# Questions at a helical face: a nanobody against a DUF4442 domain-containing protein

What stands out at this site? A phenylalanine, large and aromatic, in a helical stretch of the target, a DUF4442 domain-containing protein. A leucine follows it, with an arginine and a glutamate just beyond. The binder is a nanobody, which meets this surface with its three CDR loops and part of its framework.

Target sequence: MSGPVNKLGKLVAKINSSSAPAFLREGALSTAFNAQVKMAGVAGIHVETLTEQKSVVSLKNSFRVQNHIGGVHACGMALLAESASGMVFGMNVRDSHLPLLKSMSMSYVKRAKGDLKAVATLTDAQRDEIAKSDKGEVLVNVVVTDSAGDSPVECEMRWVWVPKRK

Starting binder sequence: QVQLVESGGGLVQAGGSLRLSCAASGIIPNIGAMGWYRQAPGKERELVAGIQTNGSRKYYADSVKGRFTISRDNAKNTVYLQMNSLKPEDTAVYYCAAVRVDDGLPMYWGQGTQVTVSS

Here is the predicted structure of the unmutated complex.
Amino acid sequence: MSGPVNKLGKLVAKINSSSAPAFLREGALSTAFNAQVKMAGVAGIHVETLTEQKSVVSLKNSFRVQNHIGGVHACGMALLAESASGMVFGMNVRDSHLPLLKSMSMSYVKRAKGDLKAVATLTDAQRDEIAKSDKGEVLVNVVVTDSAGDSPVECEMRWVWVPKRK
Amino acid sequence: QVQLVESGGGLVQAGGSLRLSCAASGIIPNIGAMGWYRQAPGKERELVAGIQTNGSRKYYADSVKGRFTISRDNAKNTVYLQMNSLKPEDTAVYYCAAVRVDDGLPMYWGQGTQVTVSS
Repeated sequence: MSGPVNKLGKLVAKINSSSAPAFLREGALSTAFNAQVKMAGVAGIHVETLTEQKSVVSLKNSFRVQNHIGGVHACGMALLAESASGMVFGMNVRDSHLPLLKSMSMSYVKRAKGDLKAVATLTDAQRDEIAKSDKGEVLVNVVVTDSAGDSPVECEMRWVWVPKRK
Repeated sequence: QVQLVESGGGLVQAGGSLRLSCAASGIIPNIGAMGWYRQAPGKERELVAGIQTNGSRKYYADSVKGRFTISRDNAKNTVYLQMNSLKPEDTAVYYCAAVRVDDGLPMYWGQGTQVTVSS
């Protein structure tokens, strides 16, 4: 029913409709994002799922993102949550508008074990507002889980959209 | 346009080794992943190994784990499949494949190279 609202969404829709195996599609999704966000590429942010409603993003506990004690660095966890929220948000922002992170907060409530996964979602009401209003802000829902299935961080990711300068 | 050219196939005795190469030419940026499929007679193509662009994630089908190794040389835009401990059931045409992020048309295929493993 509703189609892509921007250039990124158009590309992602074609990747998602491909008959290629999931491994290859996820490589394409990850490259589409990491080409835009170089820091995510350096950290190895991996995109499992990306639609207008949802992103599923992971970060492997690799040497390059480890803290002093062998777990994912606190800033790596923040990057993961920011990336997941920014992806699903960015799928909904018209090309005439600029998505910007207004604020993020992170509370590290438990030691993370292994690799991490973030799931970010937008409601239909939020998506409608992003598509219609000339500017605004939204708190994107993000849940981060570790390899043990626990939620080691609680986060708030607040994104805004504003018209591009004419 | 991406063109994929495979090489390195041939006839080999069981237990032997072959190294397949896949060279990509044309528009090389924005390849998200590359991989090797194989197709035995009467069977569908199956992905046996894959590598994502940054090399950090690799895939192997269960039937080839521990025997096959995929690698990539970004300077040459070339993907390799080192096949060790080959078995007669590895006999197939091997195809290089690439997924490109531009235009959302994700699959490019090579022409295939025959691998035959004799008992």

How does the starting design sit? The phenylalanine is target Phe23, touched by binder Gln52 and Tyr59. Binder Ala33, Tyr37, Val99 and Met107 lie against target Leu24, while binder Val101 rests on target Ala28 and Thr31. Binder Gln52 and Arg57 both hydrogen-bond to target His46.

How far can the answers be trusted? Structures and outcomes alike are computed: each effect is a prediction model's view of the interface, and no experiment has confirmed any of them.

## 1. N30D + Y59D

Suppose N30D + Y59D were present in the starting design. Would this binder become a poorer binder of the target?

Result: No, it is predicted to be about as good as before, so the starting design stays the best. Residue 30, in CDR1, has no steady target contact before or after. In CDR2, Asp59 still rests against target Phe23, as Tyr59 does. Binder Arg57 also reaches Phe23 in this variant, which may help offset the lost aromatic ring.

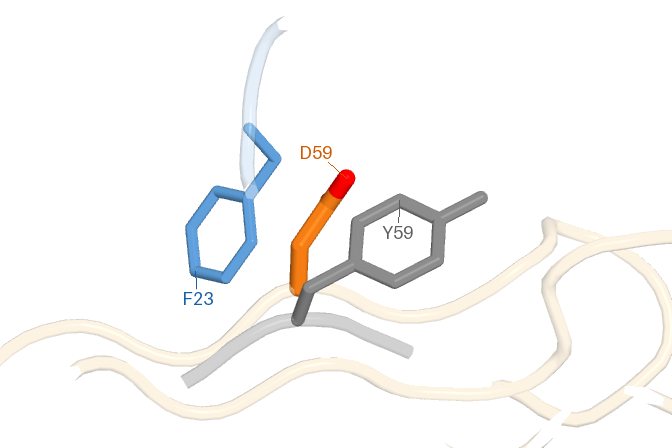
Y59D beside target Phe23, with the old side chain gray, the new one orange and the target blue. Here and below, any dashes link polar atoms that lie close in one sampled model; the text follows the consensus of the predictions, so the two can differ.

## 2. G32I + Y59F + V101F + D103V

What's the effect of G32I + Y59F + V101F + D103V on binding to the target?

Result: Negative, by prediction; the swaps are dropped. Ile32 gains contact with target Ala28 and Thr31, and Phe101 reaches target Leu11 and Ala32 but leaves Ala28. Phe59 keeps Phe23, while Val103 has no steady contact. Meanwhile binder Ala33 and Tyr37 lose target Leu24, and Gln52 loses Gly27. The added bulk in CDR1 and CDR3 may disturb these neighbors, though the four swaps cannot be separated.

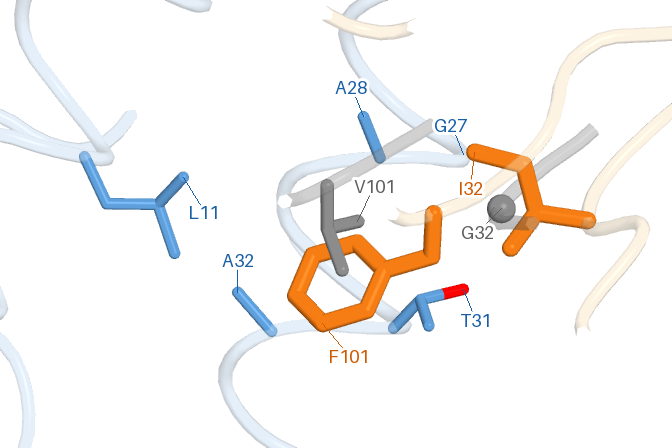
V101F and G32I near target Leu11, Gly27, Ala28, Thr31 and Ala32.

## 3. N54S + M107E

True or false: relative to the best design so far, N54S + M107E would favor binding to the target.

Result: True, according to the model, and both swaps are carried forward. In CDR2, Asn54 only skims target Gly41 and Gly44; Ser54 sits against target Ser30 and hydrogen-bonds to Thr31 and Asn34. In CDR3, Glu107 keeps target Ala20 but gives up Leu24, which binder Leu47 now covers. A small polar side chain plausibly suits the polar patch at 54, but the pair is tested only together.

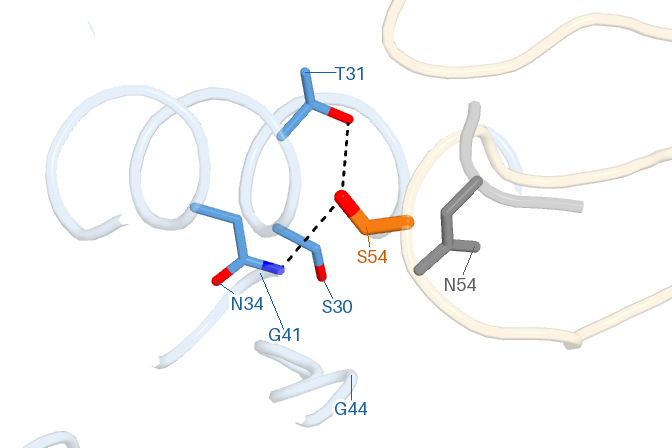
N54S near target Ser30, Thr31, Asn34, Gly41 and Gly44.

## 4. I28L + I31L

Is binding to the target worse or better with I28L + I31L?

Result: Neither; it is predicted to be essentially unchanged, and the best design so far stands. Both swaps are in CDR1. Residue 28 has no steady target contact in either form, and residue 31 only grazes target Thr31. Exchanging one greasy side chain for another of the same size changes little chemically, which fits the flat result.

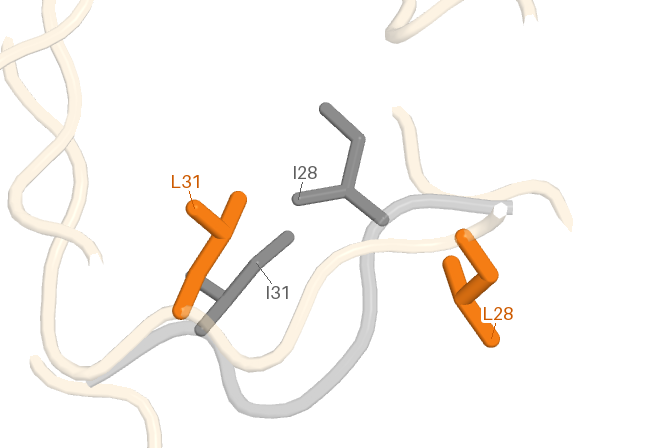
I31L and I28L, with no target residue close enough to be drawn.

## 5. G50S + Y59D

Give a verdict on G50S + Y59D: tighter, looser, or same binding?

Result: Looser, and by a large margin in the prediction; neither swap is kept. Ser50 and Asp59 both touch target Phe23, and binder Glu107 gains hydrogen bonds to target Ser18, Ser19 and the backbone of Ala20. Against that, binder Leu47 loses Leu24 and Arg57 loses its hydrogen bond to His46. Y59D also appears in the neutral first variant, so G50S is a suspect, but the background differs and the case stays open.

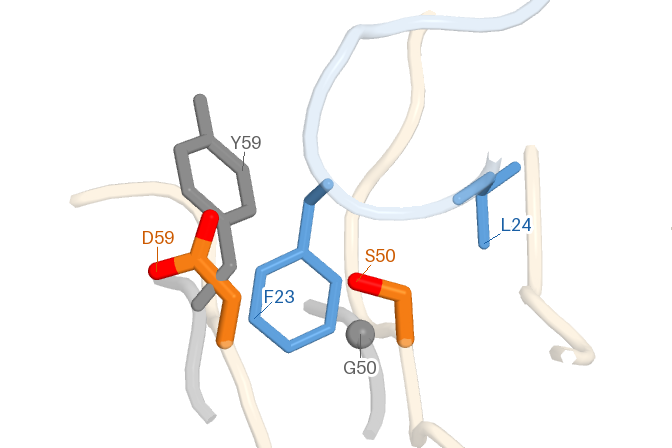
Y59D and G50S near target Phe23 and Leu24.

## 6. S56R + L105F

Suppose S56R + L105F were present. Would this binder become a poorer binder of the target?

Result: No, the model expects it to be about as good as before, and the best design so far is unchanged. In CDR2, Ser56 lies near target Lys60, while Arg56 comes near target Arg64, a like charge that offers no obvious gain. In CDR3, Leu105 has only a glancing contact with target Ser18, and Phe105 has no steady one. Little is held here, so little is lost.

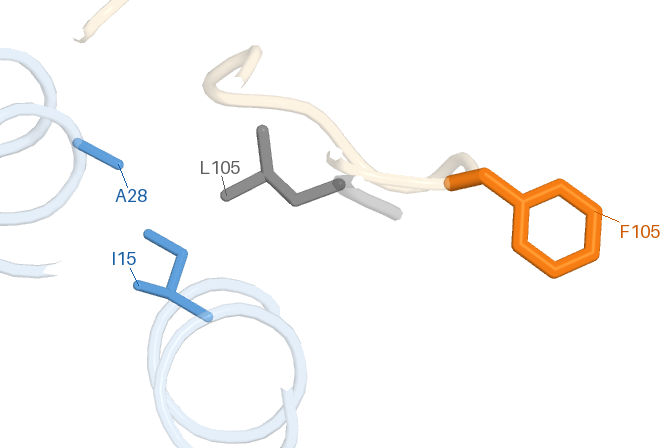
L105F near target Ile15 and Ala28.

## 7. G32D + S54P

What's the effect of G32D + S54P on binding to the target?

Result: Negative, and strongly so in the prediction; both are dropped. Asp32 gains hydrogen bonds to target Thr31 and the backbone of Ala28. Pro54 loses everything Ser54 held at target Ser30, Thr31 and Asn34. The whole pose shifts: binder Arg57 and Asp102 form salt bridges with target Glu26 and Lys14, but Ala33 and Tyr37 leave Leu24. The new polar contacts apparently do not repay the old ones.

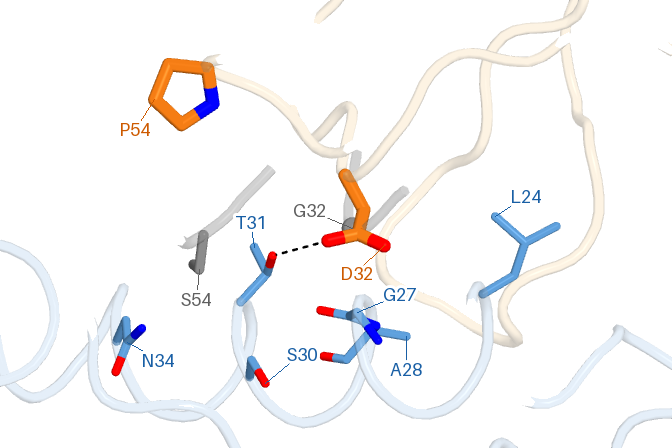
G32D and S54P near target Leu24, Gly27, Ala28, Ser30, Thr31 and Asn34.

## 8. G32H + K58Y

True or false: relative to the best design so far, G32H + K58Y would favor binding to the target.

Result: False; it is predicted to disfavor binding, so the swaps go no further. His32 lies against target Leu24, Gly27, Ala28 and Thr31, where Gly32 merely brushes the last three. Tyr58 stays at the edge of Phe23, as Lys58 does. Binder Ala33 and Tyr37 lose Leu24, and Gln52 loses its hydrogen bond to the backbone of Phe23. A bulky residue 32 may crowd out better-placed neighbors.

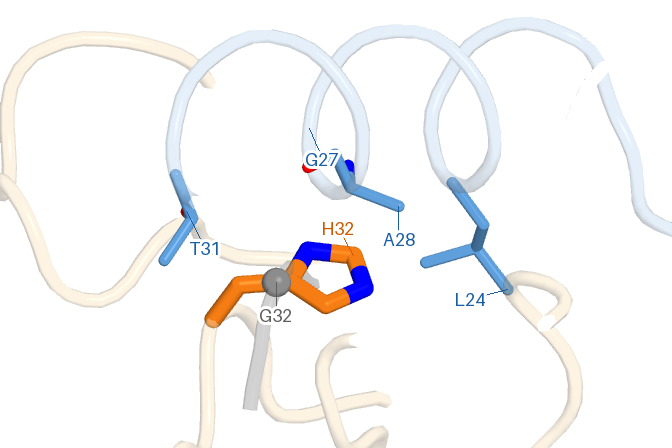
G32H near target Leu24, Gly27, Ala28 and Thr31.

## 9. I31L + G55N + K58I + D103R

Is binding to the target worse or better with I31L + G55N + K58I + D103R?

Result: Better, by prediction, and all four swaps are carried forward. The clearest new contact is in CDR2: Gly55 has no steady partner, whereas Asn55 hydrogen-bonds to target Ser30 and lies against Gly44. Leu31, Ile58 and Arg103 make only light contact with target Thr31, Phe23 and Lys14. Asn55 brings a polar side chain to a polar spot, a plausible contribution, but no variant isolates it.

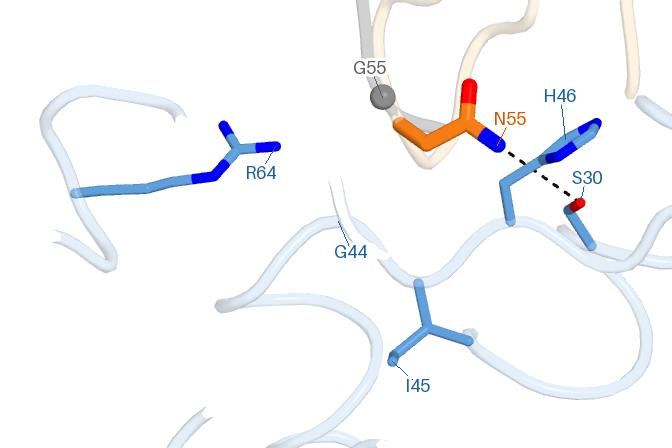
G55N near target Ser30, Gly44, Ile45, His46 and Arg64.

## 10. G32Q + Q52Y + R57S + G104T

Give a verdict on G32Q + Q52Y + R57S + G104T: tighter, looser, or same binding?

Result: Looser, by a wide margin in the model's estimate; the best design so far stays. The model cannot place this variant reliably, so its new contacts cannot be read. What is at stake is clear: Gln52 hydrogen-bonds to the backbone of target Phe23, and Arg57 touches Phe23 and His46 and hydrogen-bonds to Ser58. Replacing both polar anchors at once is a likely cause, though not a proven one.

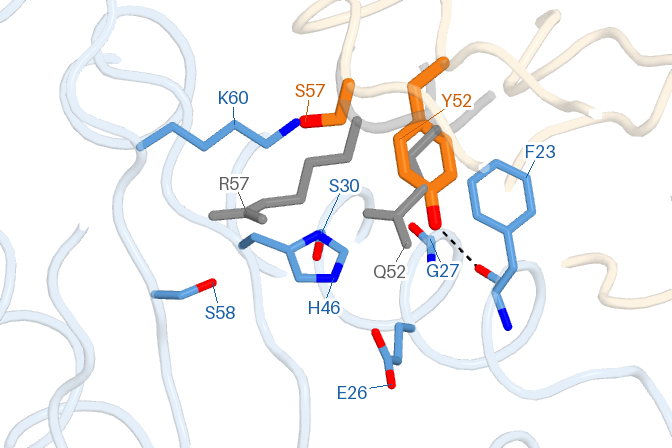
Q52Y and R57S near target Phe23, Glu26, Gly27, Ser30, His46, Ser58 and Lys60.

## 11. M34P + S54V + D102E + L105M

Suppose M34P + S54V + D102E + L105M were present. Would this binder become a poorer binder of the target?

Result: Yes, a much poorer one, as predicted, and nothing is kept. Again the modelled placement is too uncertain to interpret. Before the swaps, Ser54 touches target Thr31 and Asn34 and hydrogen-bonds to Asn34, Leu105 rests on Ser18, and Met34 and Asp102 make only light contacts. The side chain of Val54 cannot hydrogen-bond, which may contribute, but the four swaps are inseparable.

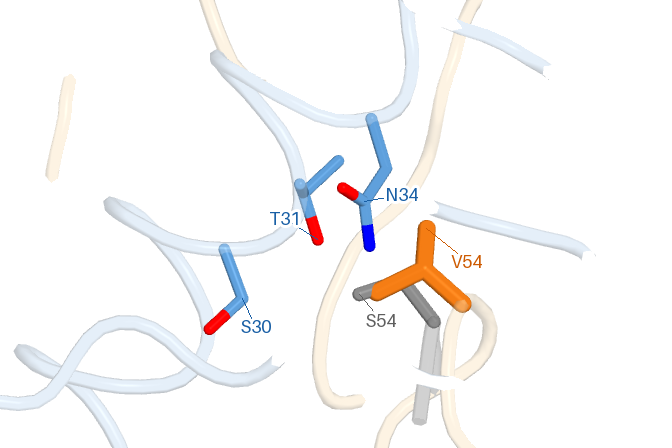
S54V near target Ser30, Thr31 and Asn34.

## 12. L31V + I58V + V101I + R103W

What's the effect of L31V + I58V + V101I + R103W on binding to the target?

Result: Negative, with a large predicted drop, so the swaps are abandoned. Val31 and Val58 keep the same light contacts. Ile101 holds target Ala28, Thr31 and Ala32 but leaves Leu11, which Trp103 now covers. Binder Thr53 even gains a hydrogen bond to Thr31. These contacts do not explain so large a fall.

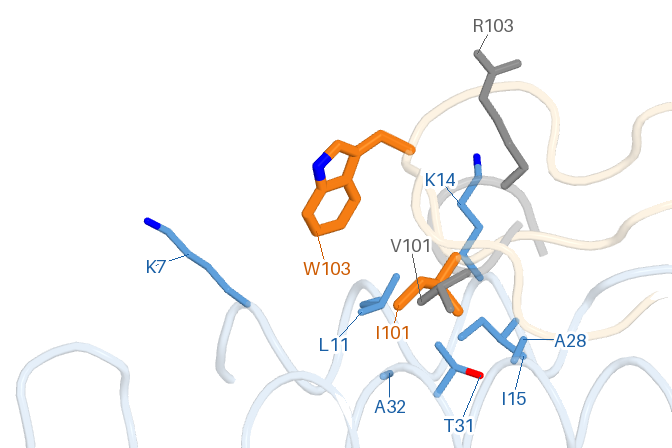
V101I and R103W near target Lys7, Leu11, Lys14, Ile15, Ala28, Thr31 and Ala32.

## 13. S54A + S56G + R103G + L105F

True or false: relative to the best design so far, S54A + S56G + R103G + L105F would favor binding to the target.

Result: False; the model expects weaker binding, and the best design so far is retained. Ala54 touches target Ser30 and Thr31 but loses Asn34 and the hydrogen bond to it. Binder Asn55 loses its hydrogen bond to Ser30, and Gln52 leaves Glu26. Phe105 adds Ala20 to Ser18, while residues 56 and 103 change little. Lost polar contacts in CDR2 are a reasonable suspect.

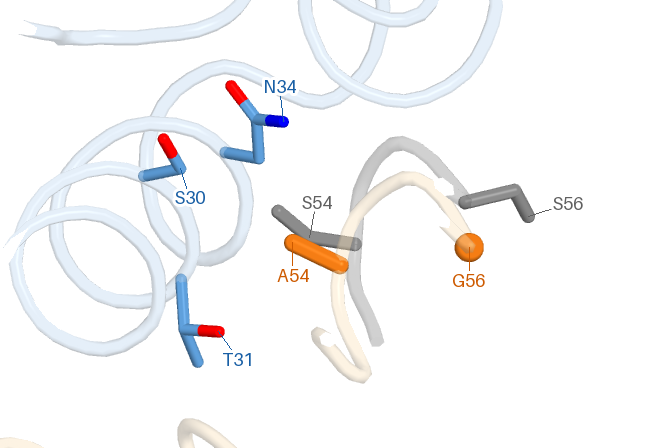
S54A and S56G near target Ser30, Thr31 and Asn34.

## 14. I28L + P106T

Is binding to the target worse or better with I28L + P106T?

Result: Better, in the prediction, and both swaps are carried forward. Neither new side chain has a steady target contact, and Thr106 gives up the touch on target Ala20 that Pro106 had. The gain appears next door: binder Leu105, previously on Ser18, now also meets target Ile15, Arg25 and Ala28. Replacing proline may let CDR3 settle differently, though the pair is not separated.

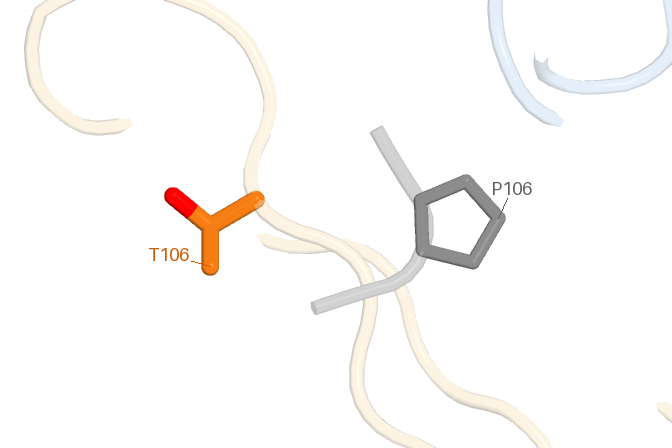
P106T, with the old binder laid onto the new pose and no target residue close enough to be drawn.

## 15. N30G + L31I

Give a verdict on N30G + L31I: tighter, looser, or same binding?

Result: Same, as far as the model can tell, so the best design so far remains. Asn30 grazes target Thr31 and Ala35; Gly30 grazes only Thr31. Ile31 stays near Thr31 but loses the hydrogen bond that the backbone of Leu31 makes to it. Binder Ser54 and Val101 also leave Thr31, while Glu107 gains Ala20. These modest exchanges seem to balance.

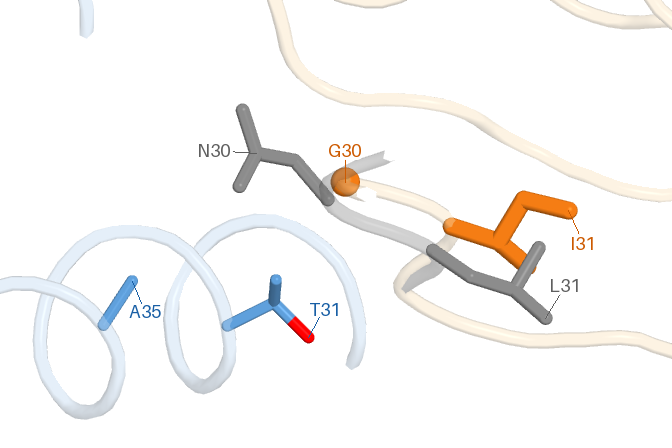
N30G and L31I near target Thr31 and Ala35.

## 16. R103S + L105K

Suppose R103S + L105K were present. Would this binder become a poorer binder of the target?

Result: Yes, a far poorer one by prediction, and both swaps are rejected. Lys105 loses all that Leu105 touches: target Ile15, Ser18, Arg25 and Ala28. The backbone of Ser103 gains a hydrogen bond to target Lys14, but binder Tyr37 and Leu47 leave Leu24. A positive charge suits neither the greasy part of this pocket nor its arginine, a likely reason for the fall.

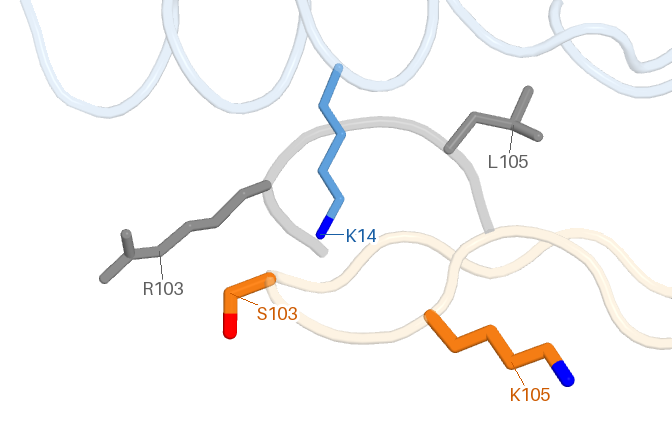
L105K and R103S near target Lys14, with the old binder laid onto the new pose.

## 17. S54A + R103G + L105F + E107L

What's the effect of S54A + R103G + L105F + E107L on binding to the target?

Result: Negative, by prediction; the swaps are not adopted. Ala54 still touches target Ser30, Thr31 and Asn34 but loses the hydrogen bond to Asn34. Phe105 meets Lys14, Ile15, Ser18, Ala20 and Ala28, yet leaves Arg25. Leu107 touches Ala20, and Gly103 stays near Leu11. Binder Leu47 trades Pro21 and Leu24 for Phe23. More contact at 105 does not rescue the variant; the missing hydrogen bond at 54 may matter.

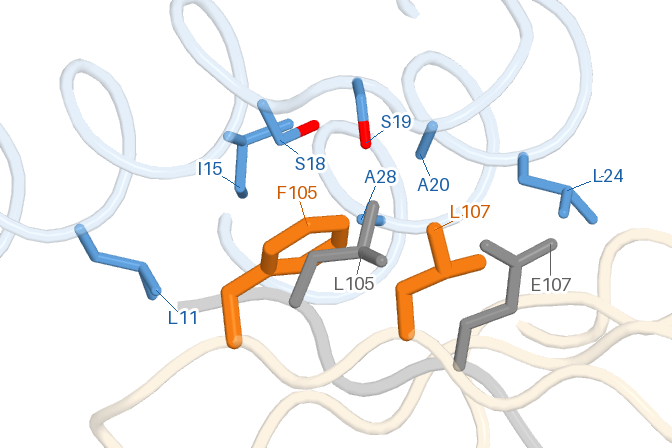
L105F and E107L near target Leu11, Ile15, Ser18, Ser19, Ala20, Leu24 and Ala28.

## Which design comes out best?

The best overall is the variant from question 14, which unites I28L, I31L, N54S, G55N, K58I, D103R, P106T and M107E. It is predicted to bind far better than the starting design, with a confidently modelled interface.

Final binder sequence: QVQLVESGGGLVQAGGSLRLSCAASGILPNLGAMGWYRQAPGKERELVAGIQTSNSRIYYADSVKGRFTISRDNAKNTVYLQMNSLKPEDTAVYYCAAVRVDRGLTEYWGQGTQVTVSS

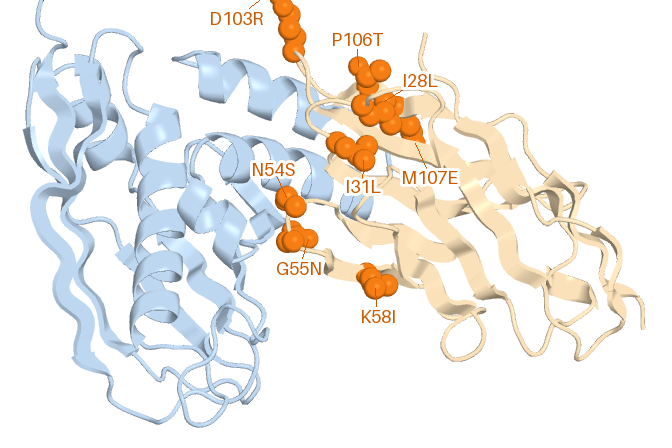
The whole final complex, target pale blue and binder pale orange, with side chains that differ from the start shown as orange spheres.

## What does this target want from a binder?

Which positions carry the interface? In the final model, binder Ala33, Tyr37, Leu47 and Val99 cover target Leu24, while Gln52, Arg57 and Tyr59 gather around Phe23. The predictions favor keeping polar Gln52 and Arg57, though they are challenged only once, together.

What suits the polar patch at target Ser30, Thr31 and Asn34? Serine at 54 is favored: proline, valine and alanine there all appear in losing variants, always with other swaps. Asn55 arrives with a gain and adds a contact to Ser30, but its own share is unknown.

What suits CDR3? Leucine at 105 fits the pocket formed by target Ile15, Ser18, Arg25 and Ala28. Lysine coincides with a large loss; phenylalanine is neutral once, when the contact is slight, and sits in losing groups twice. Valine at 101 also outlasts phenylalanine and isoleucine, again in mixed company.

What is best avoided? Side chains at Gly32: isoleucine, aspartate, histidine and glutamine all sit in losing variants, even where they add contacts. Position 59 is less clear, since aspartate appears in one neutral and one much poorer variant. The broad lesson the predictions favor is to keep the greasy cover on Leu24 and the hydrogen bonds around it, and not to judge a swap by its new contacts alone.